Substitutions in a minibinder against a Roseobacter N-acetyltransferase

The target is an N-acetyltransferase from Roseobacter, possibly a single domain of it: MSFRISRADVHEPDVATLLDRHFALMRAQSPPESCHVLPKDELSHPDITLYALREDDVLLAIGAIRDFGPWGEVKSMHTAKEARGRGAARALLDALIASAAAKGMQHLSLETGSGPEHMASRRLYASAGFADCPPFGNYTYDPLSHFMTRAI

The starting design is a minibinder of 89 residues: MITVLVFPDDDNSLLAALKYEKNGKDYYLFGKYNIKTGKIKFKEDPSLKKLSKEKIEEMKKWMEKGIKLYLKISKNKGEFLIFTEEDLK

The site on the target combines a helical face, running from Arg90 to Ala102 and rich in alanine, with the N-terminal strand around Phe3, Arg4 and Ile5. Ala128, Arg150 and Ile152 lie alongside. The binder meets this surface with its own strands and loops. All structures and outcomes here come from computational prediction, and none is measured. Each candidate is compared with the parent, the best design up to that point.

1. Changing aspartate 45 to tyrosine gives a predicted loss. In the parent, this binder loop residue forms a salt bridge with the target's Arg150. Tyrosine is bulky and uncharged, and the candidate cannot be placed reliably on the target, which suggests that the charge pair matters.

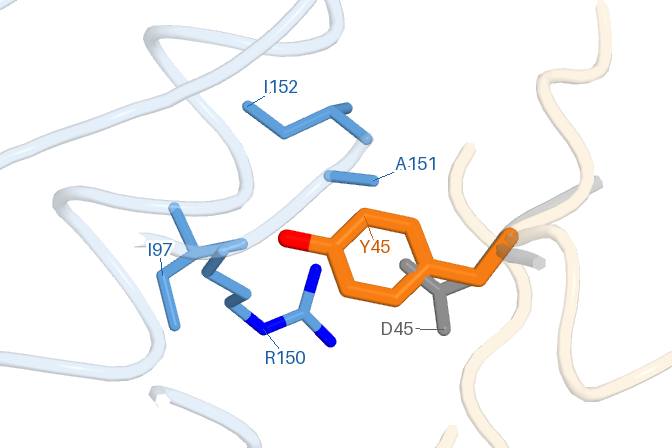
Aspartate 45 to tyrosine, overlaid on the parent's pose, with the old side chain gray, the new one orange, and target Ile97, Arg150, Ala151 and Ile152 blue. Throughout, dashed lines are the polar contacts of just the one model drawn; the description keeps to bonds found in a majority of the models.

2. Glycine 78 to aspartate is predicted to be neutral, so the parent stays. The loop glycine only grazes target Ile5 and Ser6, and the aspartate grazes Ser6. Elsewhere, binder Glu79 gains a salt bridge with target Arg4, while binder Leu15 and Lys43 lose contacts with target Ser99, Ala101 and Met105. These changes may offset each other.

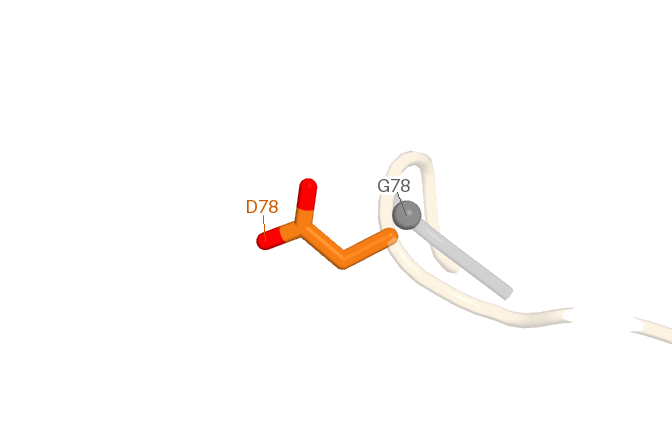
Glycine 78 to aspartate, with the parent overlaid on the new pose and no target residue near enough to show.

3. With phenylalanine 7 to methionine, the candidate comes out behind in the prediction. The ring, on the binder's first strand, rests on target Ala95 and Ala98. The candidate's binding mode is uncertain, but a flexible methionine plausibly covers these small side chains less well than a broad, rigid ring.

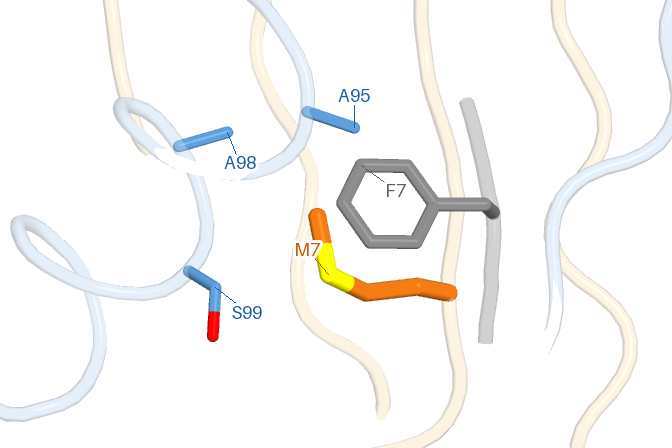
Phenylalanine 7 to methionine, beside target Ala95, Ala98 and Ser99.

4. Lysine 19 to glutamate, together with lysine 43 to histidine, is predicted to be deleterious. Binder Lys19 sits near the like charge of target Arg90, so an acid there looks attractive. Binder Lys43, however, lies against target Ala101 and Ile152 and hydrogen-bonds to the Met105 backbone, which a shorter histidine might not reach. No dependable pose emerges, and either substitution could be responsible.

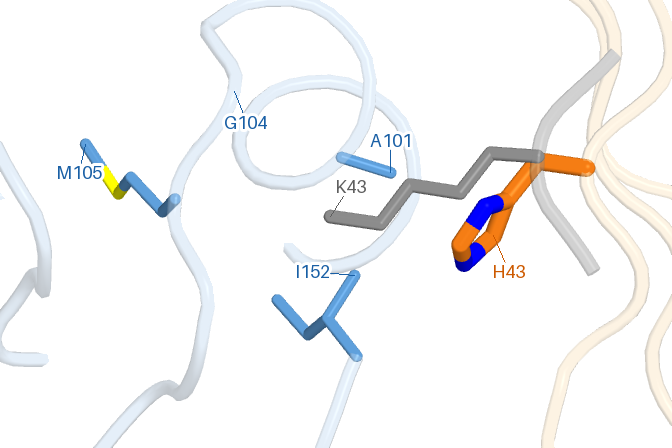
Lysine 43 to histidine, near target Ala101, Gly104, Met105 and Ile152.

5. Pairing leucine 5 to phenylalanine with tyrosine 28 to methionine yields a predicted loss. Both are binder strand positions: Leu5 touches target Asp94, and Tyr28 hydrogen-bonds to target Arg90. Phenylalanine may crowd the helix, and methionine lacks the hydroxyl, but the modelled complex is too uncertain to confirm either idea.

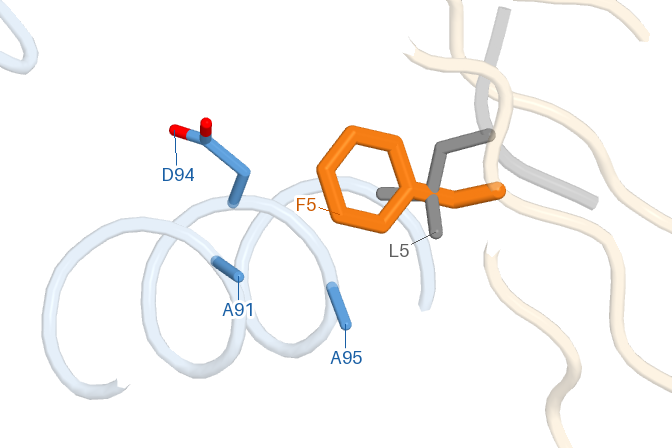
Leucine 5 to phenylalanine, facing target Ala91, Asp94 and Ala95.

6. The candidate with aspartate 9 to threonine and proline 46 to serine falls behind in the prediction. In the parent, Asp9 holds target Arg7 through a salt bridge and a backbone hydrogen bond, and Pro46 nestles against target Ala151 and Ile152. Giving up the charge, the nonpolar ring or both may explain why the candidate finds no clear placement.

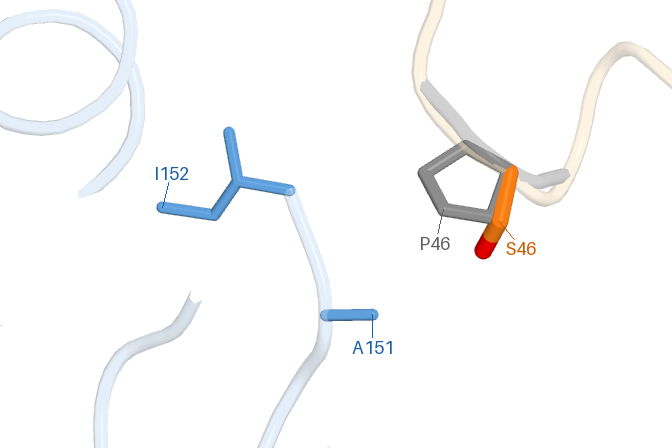
Proline 46 to serine, overlaid on the parent's pose beside target Ala151 and Ile152.

7. Leucine 15 to phenylalanine plus phenylalanine 80 to asparagine is predicted to be deleterious. Binder Leu15 meets target Ser99 and Ala102, while Phe80, on the binder's fifth strand, contacts target Arg4, Ile5 and Ala95. One substitution adds bulk against the helix, and the other puts a small polar group in a largely nonpolar spot. The pose becomes unreliable, and their effects cannot be separated.

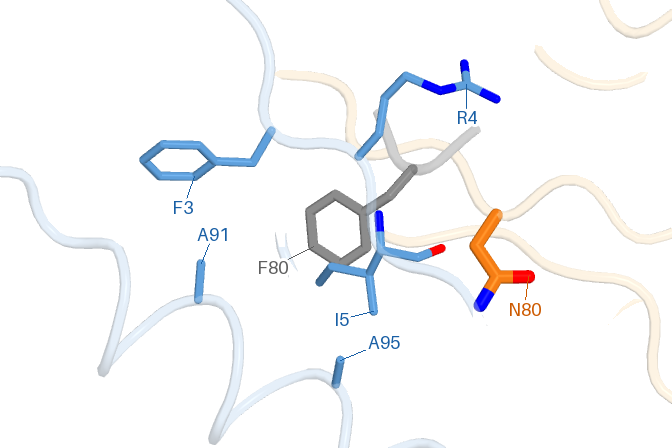
Phenylalanine 80 to asparagine, among target Phe3, Arg4, Ile5, Ala91 and Ala95.

8. Phenylalanine 30 to valine produces a large predicted loss. From the binder's third strand, the ring spans target Ile97, Ala98 and Ala101. Valine is also hydrophobic but probably too short to cover this patch, and the candidate has no convincing docked position.

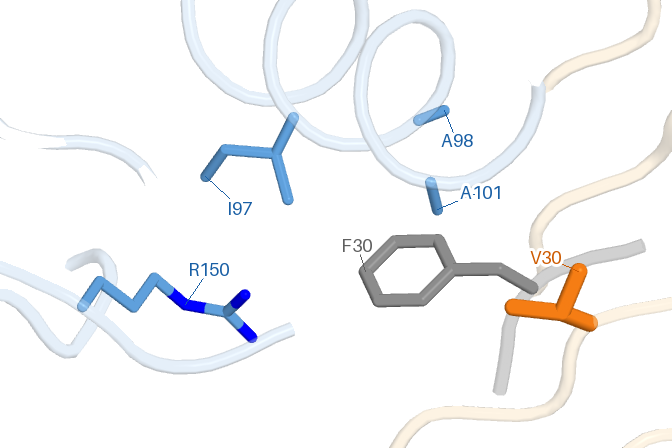
Phenylalanine 30 to valine, opposite target Ile97, Ala98, Ala101 and Arg150.

9. Combining lysine 43 to glutamate with aspartate 45 to histidine comes out behind in the prediction, with no trustworthy pose. Glutamate cannot donate lysine's hydrogen bond to the target's Met105 backbone, and histidine offers no negative charge to its Arg150. The result agrees with candidates 1 and 4 without isolating either position.

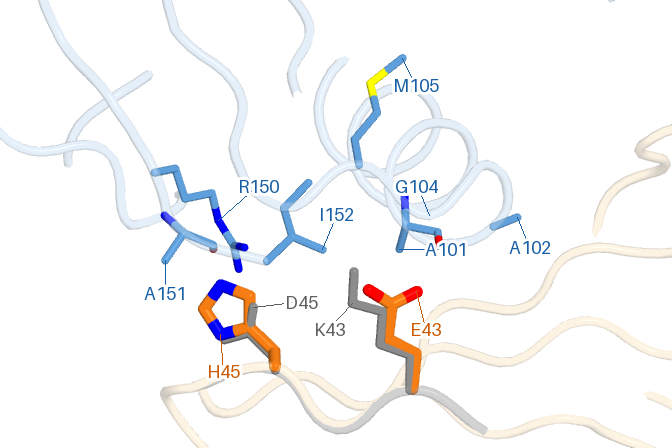
Lysine 43 to glutamate and aspartate 45 to histidine, overlaid on the parent's pose near target Ala101, Met105, Arg150 and Ile152.

10. Serine 74 to lysine with isoleucine 82 to valine brings a predicted gain, and this candidate becomes the parent. Binder loop position 74 makes no consistent target contact before or after. On the fifth strand, Ile82 brushes target Met1, whereas Val82 brushes both Met1 and Phe3. Binder Lys43 also moves its hydrogen bond from the backbone of target Met105 to that of Ile152. These modest changes do not clearly explain the gain.

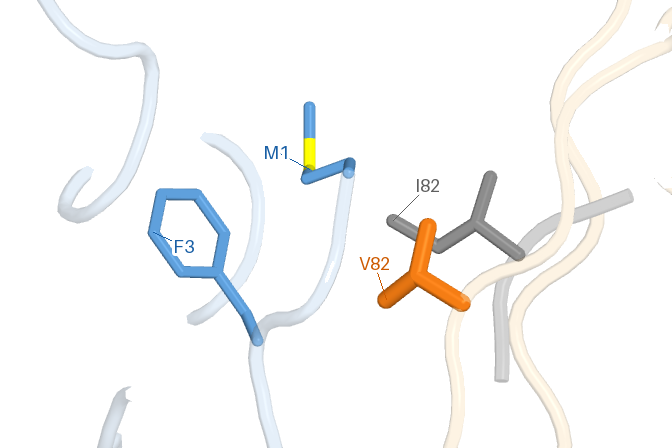
Isoleucine 82 to valine, next to target Met1 and Phe3.

11. Leucine 5 to valine is predicted to be beneficial and is carried forward. Leucine touches target Asp94 and Ala95, while valine keeps only Ala95. Binder Asp26 now rests on target Ala128 and forms a backbone-to-backbone hydrogen bond with Ser127, although it also approaches the like charge of Asp94. Binder Tyr28 and Lys43 lose their hydrogen bonds to target Arg90 and Ile152. A smaller side chain may let the sheet settle better against the helix, which would also fit the loss with phenylalanine in candidate 5.

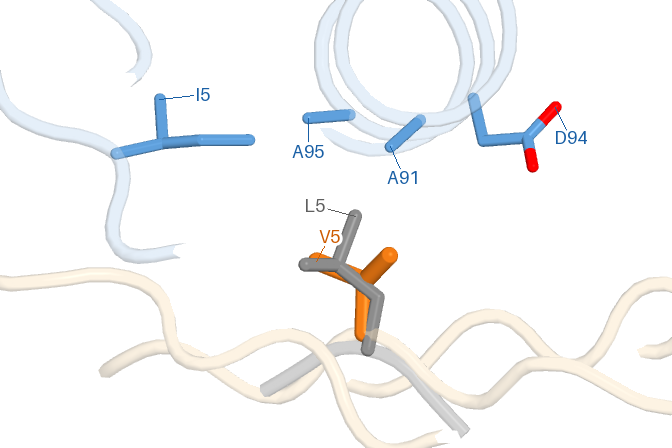
Leucine 5 to valine, near target Ile5, Ala91, Asp94 and Ala95.

12. A large predicted loss follows from valine 82 to lysine. In the current parent, Val82 pairs its backbone with target Phe3 and packs against Phe3 and Ile5. Valine suits both a strand and nonpolar neighbors. Lysine probably forces a charge into this contact, and the complex is no longer modelled with confidence.

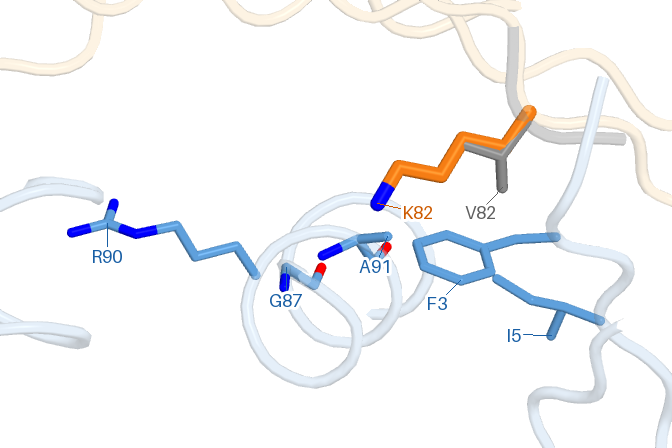
Valine 82 to lysine, overlaid on the parent's pose among target Phe3, Ile5, Gly87, Arg90 and Ala91.

13. Aspartate 87 to asparagine comes out behind in the prediction. Either residue in this binder loop only skims target Met1 and Ser2, and elsewhere binder Asp26 loses its contact with target Ala128. The negative charge may help near the target's amino terminus, but the contacts leave the cause open.

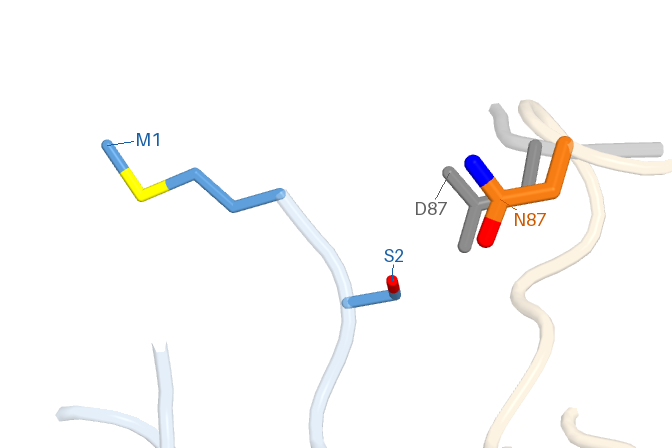
Aspartate 87 to asparagine, beside target Met1 and Ser2.

14. Aspartate 45 to lysine, alongside leucine 81 to methionine, is predicted to be strongly deleterious and leaves the pose unresolved. The first replaces the salt-bridge partner of target Arg150 with a like charge. The second alters a binder strand residue lying against target Arg4. Repulsion would fit the other losses at position 45, though methionine may also contribute.

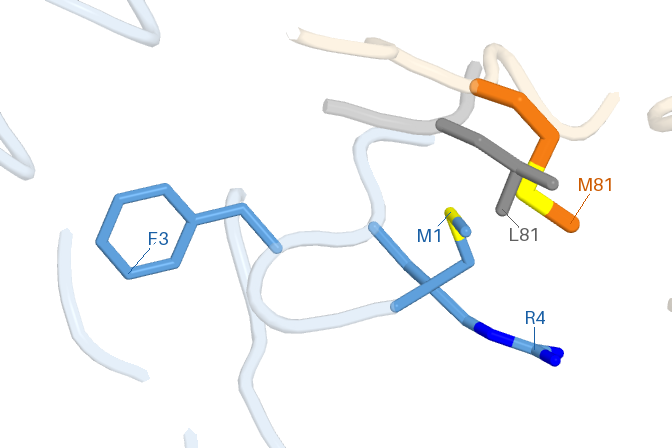
Leucine 81 to methionine, near target Met1, Phe3 and Arg4.

15. Glutamate 79 to aspartate results in a predicted loss. In this binder loop, both acids lie against target Arg4 and form a salt bridge with it, so the contacts do not account for the difference. Glutamate's extra length may simply allow better geometry.

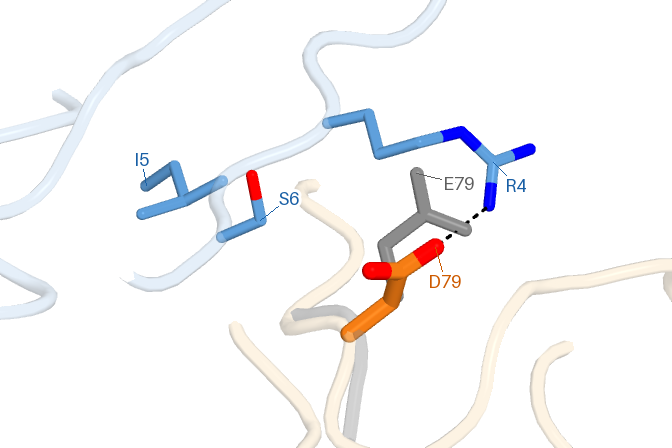
Glutamate 79 to aspartate, with target Arg4, Ile5 and Ser6.

16. With glutamate 79 to tyrosine and phenylalanine 80 to asparagine, the prediction puts the candidate behind. Tyrosine still touches target Arg4 but loses the salt bridge. The parent's Phe80 pairs its backbone with target Ile5 and packs against Ile5, Tyr51 and Ala95. Asparagine contacts Arg4 and Ile5 and hydrogen-bonds to the Ile5 backbone, but leaves Tyr51 and Ala95.

The pose also shifts. Binder Phe7 gains contacts with target Ile5 and Ala95, and binder Asp9 a salt bridge with Arg7, while binder Lys19 and Asp26 move away from target Asp94 and Ser127. The new contacts apparently do not compensate, and neither substitution can be singled out.

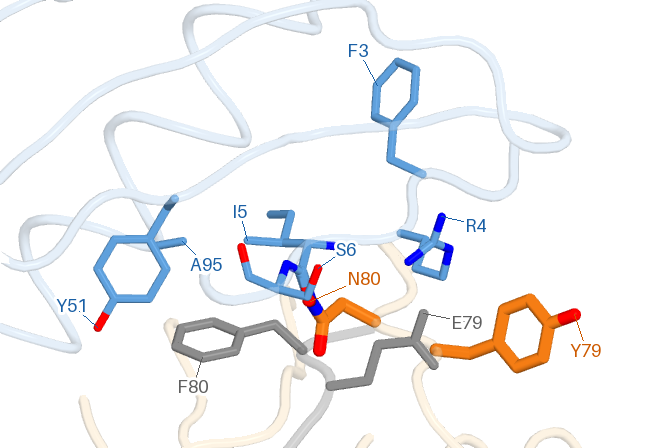
Glutamate 79 to tyrosine and phenylalanine 80 to asparagine, near target Phe3, Arg4, Ile5, Ser6, Tyr51 and Ala95.

17. Tyrosine 27 to asparagine with lysine 75 to histidine comes out ahead in the prediction and replaces the parent. Binder strand position 27 has no lasting target contact in either form, and loop position 75 just grazes target Arg4 in both. Removing a positive charge near that arginine could help, but the contacts show no clear cause.

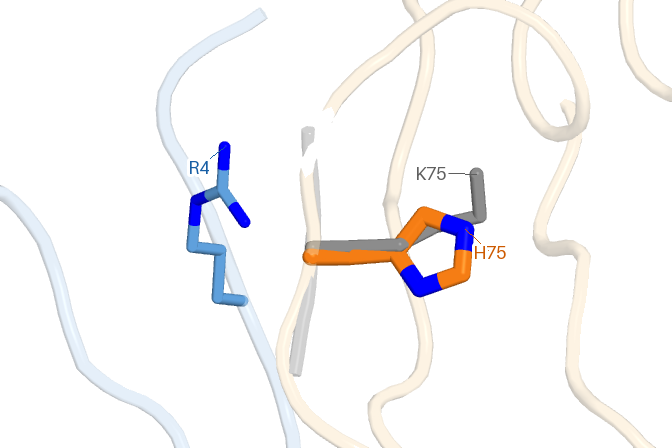
Lysine 75 to histidine, beside target Arg4.

Candidate 17 is the best design overall, with a confidently modelled interface and a large predicted gain over the start. It carries leucine 5 to valine, tyrosine 27 to asparagine, serine 74 to lysine, lysine 75 to histidine and isoleucine 82 to valine.

Its sequence is: MITVVVFPDDDNSLLAALKYEKNGKDNYLFGKYNIKTGKIKFKEDPSLKKLSKEKIEEMKKWMEKGIKLYLKIKHNKGEFLVFTEEDLK

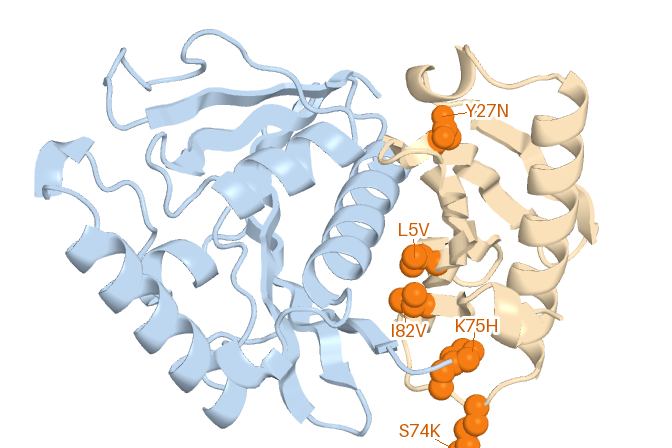
The final complex, with the target pale blue, the binder pale orange and the substituted side chains as orange spheres.

On the target's helix, the predictions favor broad nonpolar cover. Binder Phe30 spans Ile97, Ala98 and Ala101, and Phe7 rests on Ala98 and Ser99, with Leu15 and Tyr28 alongside. Binder position 5 fares better with the smaller valine. Along the target's N-terminal strand, they favor backbone pairing backed by hydrophobic side chains, with binder Phe80 at Ile5 and Val82 at Phe3.

Around these patches, the favored design matches the target's charges: binder Asp45 with Arg150, Glu79 with Arg4, Asp26 with Arg90, and Lys19 with Asp94. Substitutions at positions 45 and 79 give the most direct support. The predictions argue against replacing the rings at binder positions 7 and 30 with smaller side chains, putting a charge at 82, removing the acid at 45 or 87, or shortening the one at 79.